# A nanobody against a bacterial GNAT family N-acetyltransferase

Target sequence: MREGPPQEEQAAADAPALETRVDQRLCYSLSFFARGELVGRAQLHFHDQRTVDIVDLFVVPERRGRGLGKAILRHCLTVARTLGARVVTAHTAPANRPAYRLFLSLGFRPCQEEHHLELDLDRI

Starting nanobody: EVQLVESGGGVVQPGGSLRLSCVASRITISNNVMAWYRQTPGNQRDWLATIFSDGDTYYADSVKGRFTVSRDNAKNTVYLQMNSLRPEDTALYYCRDYDDGYWGQGTLVTVSS

Co-folded model of the target and the binder:
Amino acid sequence: MREGPPQEEQAAADAPALETRVDQRLCYSLSFFARGELVGRAQLHFHDQRTVDIVDLFVVPERRGRGLGKAILRHCLTVARTLGARVVTAHTAPANRPAYRLFLSLGFRPCQEEHHLELDLDRI
Amino acid sequence: EVQLVESGGGVVQPGGSLRLSCVASRITISNNVMAWYRQTPGNQRDWLATIFSDGDTYYADSVKGRFTVSRDNAKNTVYLQMNSLRPEDTALYYCRDYDDGYWGQGTLVTVSS
């Protein structure tokens, strides 16, 4: 008489109870055109009505290094302000020197947390 | 082991100056993005300045015009020149290697009469 290990039955009973919290966030996709041609994209992800994260900021490869990234980011900030944001966040590694330099040039402040930058729109 | 060692902190009167140094060992920082932060008790570290390997610099508004970050790659060192110091500049000052994620242990600056 040999029974299966009781651990199989108790493994499911020992699993922690899971809580699920579901949040909805507004996401705005921005496409930027010069003379009818796409030159870049970005997304604005609202965490709440006042805080927006800029993600997936993109300049088409053939237009990089010519100031378009700064212009696109400025437009993102204008759209964010119009939509009611007060704080804009971004995340990029310092090894991504073009993106990091770009955010600093527009007044983003690096946070203590790795890769996190923040701009208070009321201060510009 | 890699170390960033800050030095040059001390007690200074309002309006005074101090120069902080951050010397790296067991890592070469000449191609790295380096930064200075400061921390007061009960708060997170606040960013002050960033210096890129090409010498470009960026400053927080609270210190712009008073603090200057610089580097000497031959000495594997980053500096923070602090002028026109105020009591609110009293803090523990940290050097950071952004590329590799290292922090120094900090050097204390006290500005009081």

The site on the acetyltransferase comprised helical residues R97, Y100, R101, L104, S105 and R123, and loop residues P94, A95 and F108 through E114. Residues are numbered sequentially along each chain, without an antibody scheme.

All structures and binding changes here were predicted by computer, not measured in the lab. Each round made two changes to the template, the best nanobody up to that point.

## Round 1: Y58F and D99E

In CDR2, Y58 lay against target R101, L104 and S105; in CDR3, D99 formed a salt bridge with target R97. The variant came out behind in the prediction. Both replacements kept those contacts, but hydrogen bonds to target E113 and R109 disappeared. The missing hydroxyl or longer acid may have shifted the fit.

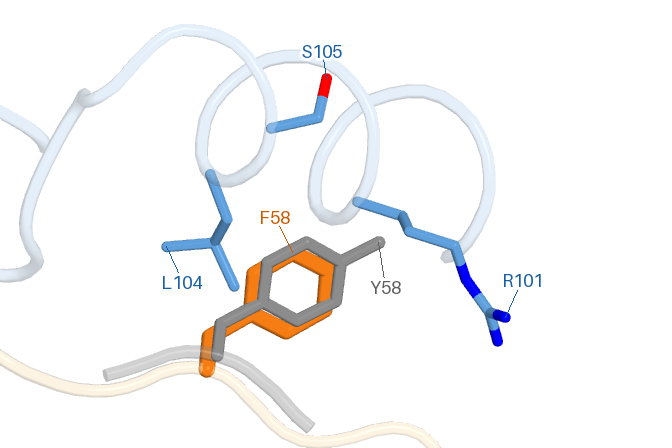
Y58F beside target R101, L104 and S105, with the old side chain gray, the new one orange and target residues blue. In every panel, a dashed line is a polar contact in that particular model; the discussion ignores those that don't recur across predictions.

## Round 2: S30R and D54E

S30 in CDR1 had no stable partner, while D54 in CDR2 paired with target R101. Predicted affinity was far higher, and this variant became the template. R30 found no partner either, E54 kept the bridge, and F52 gained contact with target R97. Glutamate's extra reach may suit R101, though neither change was tested alone.

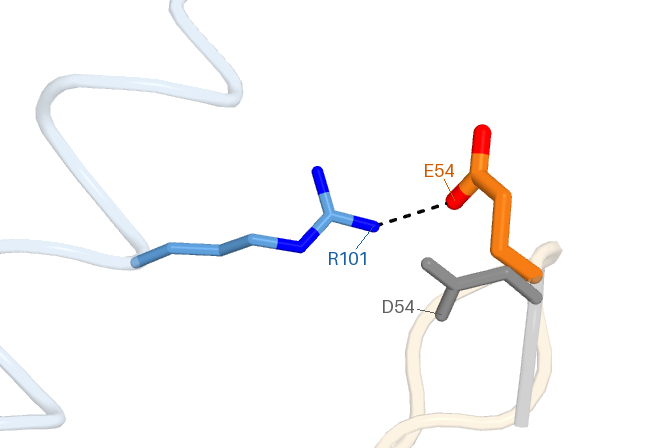
D54E beside target R101.

## Round 3: E54T and Y58D

E54 bridged to target R101, and Y58 rested on R101 and L104. The pair greatly underperformed in silico, yielding no reliable binding pose. Threonine cannot form the bridge, and aspartate is a poor cover for leucine; either could explain the loss.

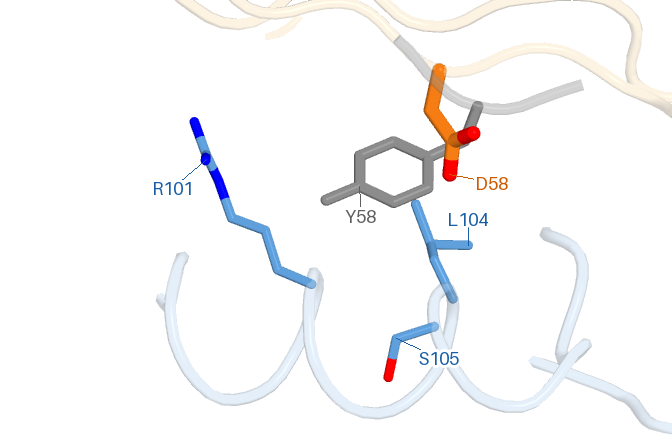
Y58D beside target R101, L104 and S105.

## Round 4: V33D and Y58E

V33 in CDR1 touched target P94 and R97, while Y58 covered R101 and L104. This design fell far behind in the prediction and could not be placed confidently. Despite the nearby arginines, acids were probably poor substitutes for nonpolar packing.

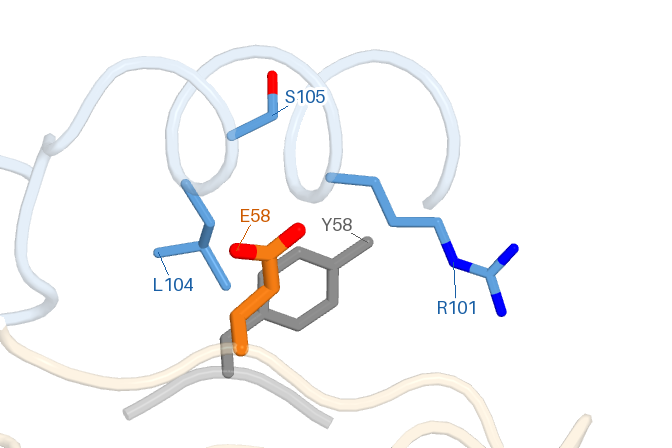
Y58E beside target R101, L104 and S105.

## Round 5: N31D and Y98L

N31 in CDR1 made a backbone hydrogen bond to target R97; Y98 in CDR3 met target P94, Y100 and P110. The variant outperformed the template in silico and replaced it. D31 kept the bond, L98 retained P94 and Y100, and framework Y37 gained a hydrogen bond to the target's P110 backbone. Leucine may have allowed a closer fit, or the added acid may have complemented R97.

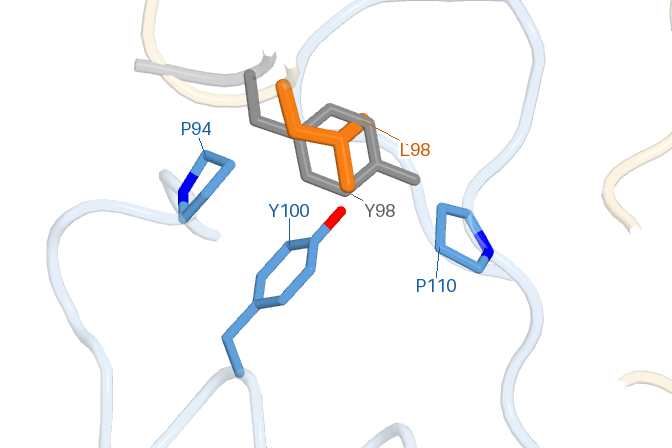
Y98L beside target P94, Y100 and P110.

## Round 6: E54L and D100P

E54 paired with target R101, whereas the nanobody's D100 in CDR3 had no steady contact. Predicted affinity was much lower, and no dependable pose emerged. Leucine removed a charge partner for R101, and proline may have distorted CDR3.

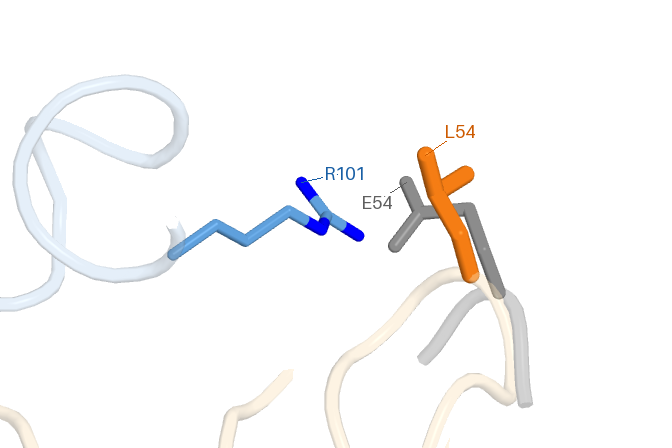
E54L laid onto the template's pose, beside target R101.

## Round 7: F52W and R96I

F52 in CDR2 nestled among target R97, Y100, R101 and L104. R96 in CDR3 hydrogen-bonded to the backbone of target C111 and Q112. The variant came out far behind in the prediction, its placement uncertain. Tryptophan may have been too bulky, and isoleucine's side chain cannot donate hydrogen bonds.

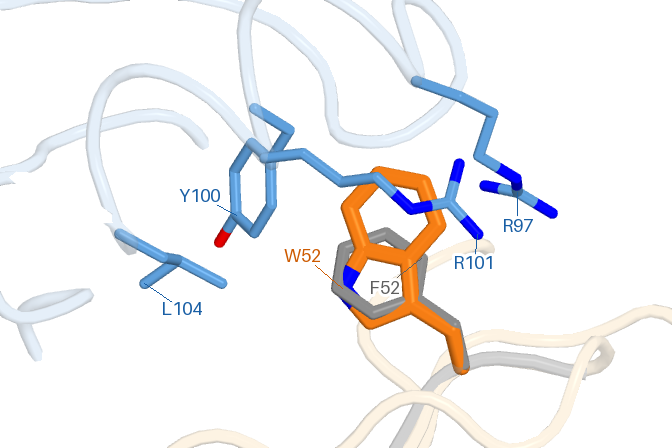
F52W laid onto the template's pose, beside target R97, Y100, R101 and L104.

## Round 8: F52G and D99E

F52 occupied the middle of the target's helical patch, and D99 bridged to target R97. In silico, the pair underperformed badly and gave no trustworthy pose. Glycine probably left a cavity, although D99E had also been part of the loss in round 1.

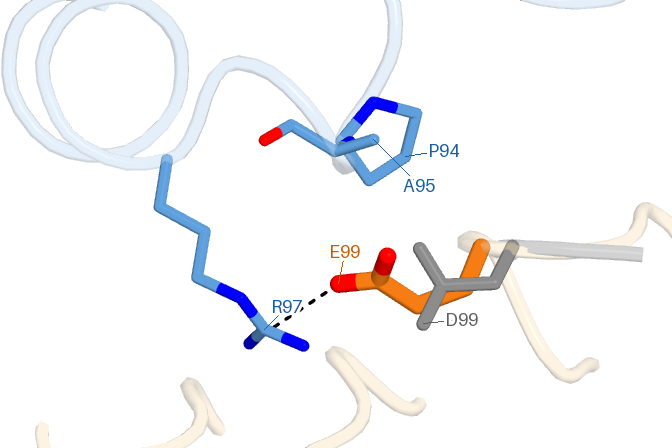
D99E beside target P94, A95 and R97.

## Round 9: Y58V and G101L

Y58 now lay on target L104 and S105, while the nanobody's G101 in CDR3 grazed target E114. Predicted affinity dropped sharply, with no well-defined complex. Valine may have been too short to replace the ring, or leucine may have strained the loop.

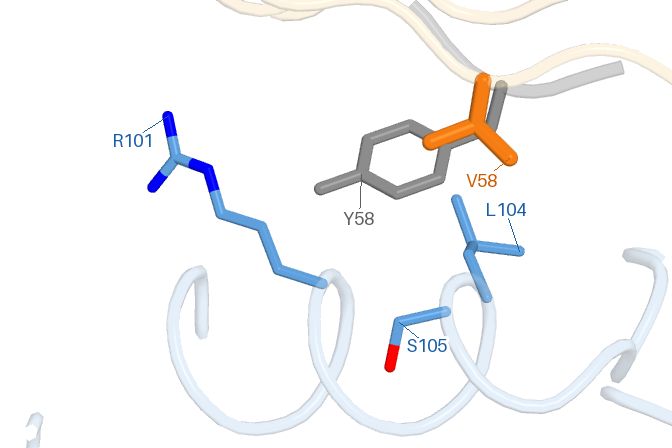
Y58V beside target R101, L104 and S105.

## Round 10: N32D and D99M

N32 in CDR1 only brushed target R97, the salt-bridge partner of D99. The design underperformed in silico. D32 stayed peripheral, M99 settled against target A95, and backbone hydrogen bonds to target P110 and C111 were lost. The new nonpolar contact apparently did not repay the missing charge pair.

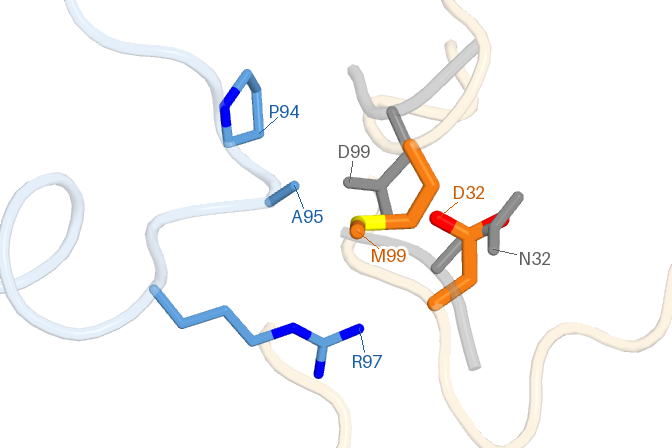
D99M and N32D beside target P94, A95 and R97.

## Round 11: V33F and Y58W

V33 rested against target R97, and Y58 against L104 and S105. The prediction put this variant far behind, without a credible pose. Both changes added bulk, which may have crowded the target's helix.

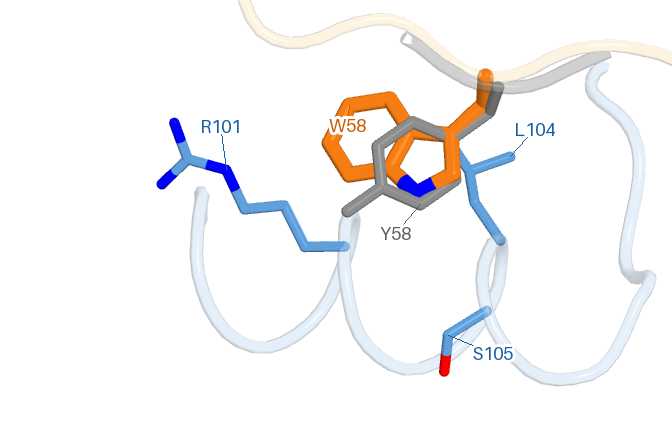
Y58W beside target R101, L104 and S105.

## Round 12: N32D and T57A

N32 made glancing contact with target R97; T57 in CDR2 had no regular partner. Predicted affinity was essentially unchanged, and the template was kept. Neither replacement gained a contact, and framework Q44 lost its bond to target E113. This tolerance of N32D suggests that D99M caused the loss in round 10.

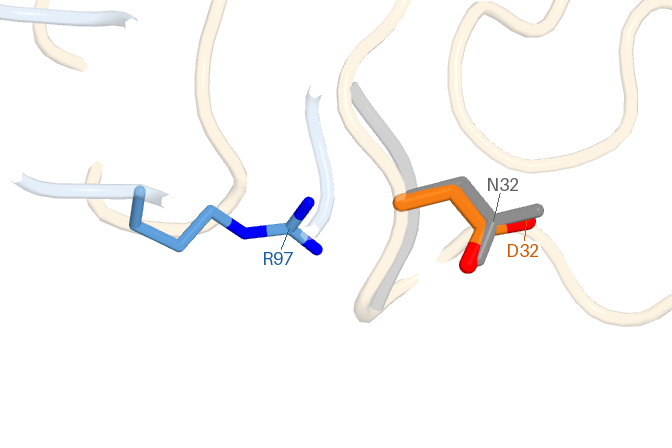
N32D beside target R97.

## Round 13: N32E and R96A

N32 sat at the edge of target R97, while R96 held the backbone of target C111 and Q112. The pair came out far behind in the prediction. Neither new residue engaged the target, and the bonds from Y37 and Q44 also vanished. Removing arginine probably loosened the hold on this target loop.

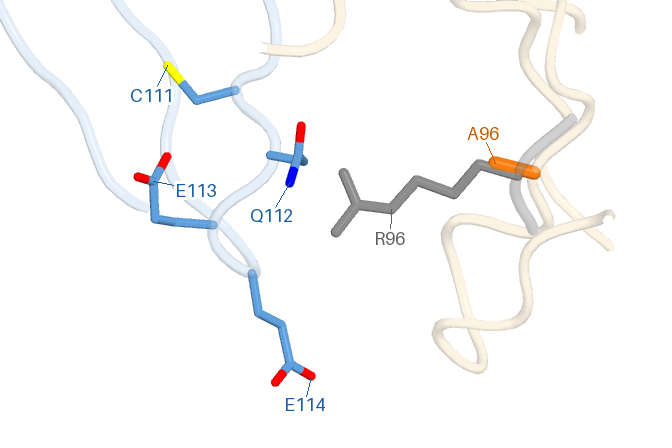
R96A beside target C111, Q112, E113 and E114.

## Round 14: N32S and D99I

N32 skimmed target R97, and D99 paired with its charge. Predicted affinity was far lower. S32 remained marginal, I99 leaned on target P94 and A95, and F52 lost contact with R97. As with methionine, nonpolar packing seemed a poor exchange for the bridge.

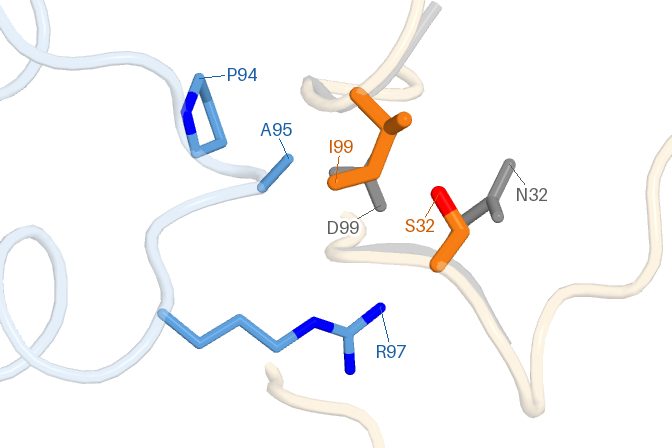
D99I and N32S beside target P94, A95 and R97.

## Round 15: D56N and D99I

D56 in CDR2 formed a salt bridge with target R101, as D99 did with R97. The variant severely underperformed in silico, and its pose was unresolved. Removing an acid from beside each arginine probably cost too much electrostatic attraction.

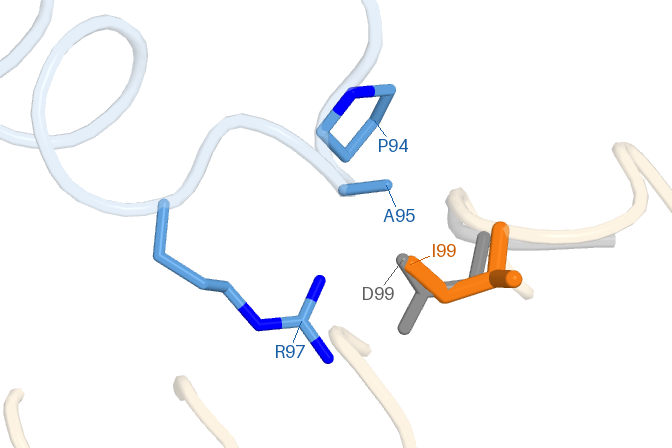
D99I laid onto the template's pose, beside target P94, A95 and R97.

## Round 16: N32K and R96Y

N32 lightly touched target R97, and R96 bonded to the backbone of target C111 and Q112. In the prediction, the design finished far behind. K32 had no steady partner, Y96 bonded to target E114 instead, and Y37, Q44 and W103 lost contacts with the same loop. Tyrosine apparently could not reproduce arginine's hold, and lysine may have repelled R97.

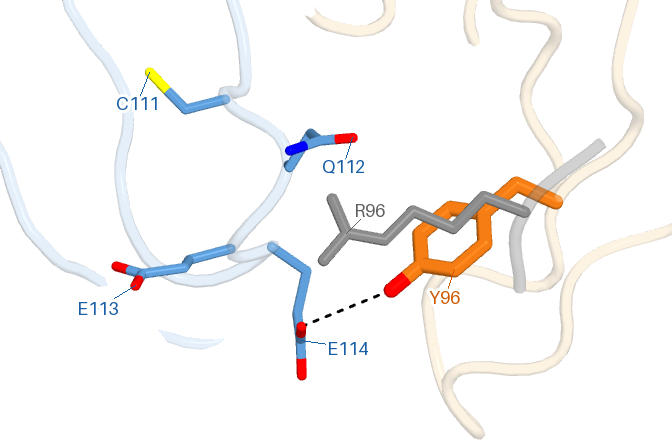
R96Y beside target C111, Q112, E113 and E114.

## Round 17: D99S and G101K

D99 bridged to target R97, and G101 lay just within reach of target E114. Predicted affinity was much lower. S99 hydrogen-bonded to R97, while K101 formed no bridge to E114. A neutral hydrogen bond was probably an inadequate substitute for the charge pair, though lysine may share responsibility.

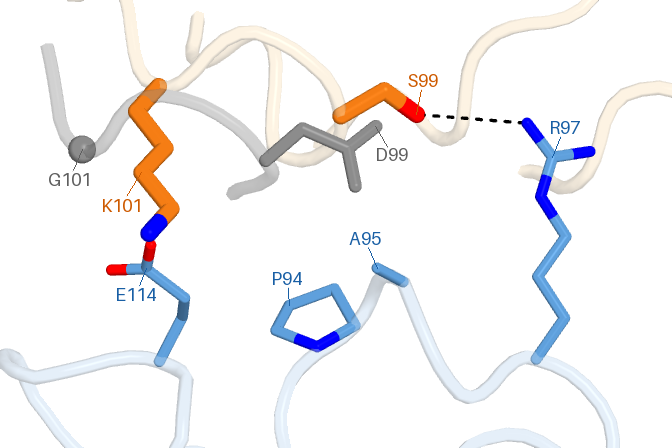
D99S and G101K beside target P94, A95, R97 and E114.

## What the target wants

The best design came from round 5 and carried S30R, N31D, D54E and Y98L. It had a confidently modelled interface and far higher predicted affinity than the starting nanobody.

Final nanobody: EVQLVESGGGVVQPGGSLRLSCVASRITIRDNVMAWYRQTPGNQRDWLATIFSEGDTYYADSVKGRFTVSRDNAKNTVYLQMNSLRPEDTALYYCRDLDDGYWGQGTLVTVSS

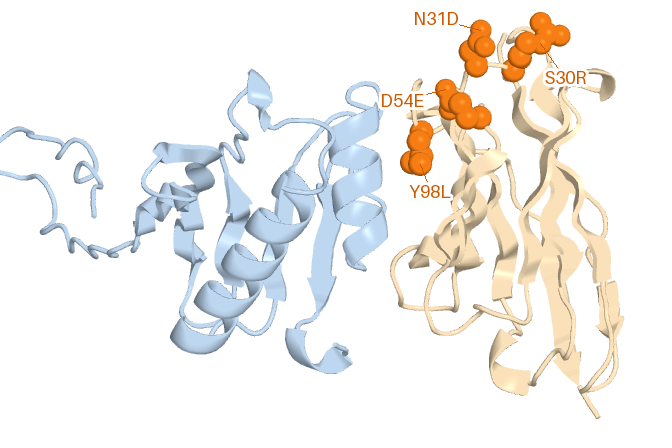
The final complex, with the target pale blue, the nanobody pale orange and side chains that differ from the start as orange spheres.

The predictions favor acids facing the target's arginines: E54 and D56 at R101, D99 at R97, and framework D61 at R123, although D61 was never varied. They also favor closely fitted nonpolar groups: F52 amid target R97, Y100, R101 and L104, Y58 over L104 and S105, V33 against R97, and L98 against P94 and Y100.

Along the target's R109 to E113 loop, the favored arrangement has R96 bonding to the backbone, supported by framework Y37, Q44, R45, W47 and W103. Nanobody positions 32 and 57 tolerated aspartate and alanine without a predicted gain.

Because changes came in pairs, individual contributions remain inferences. The predictions nevertheless argue against neutralizing the bridging acids, lengthening D99, replacing R96, resizing the rings at 52 and 58, or putting charge or extra bulk at 33 and 58.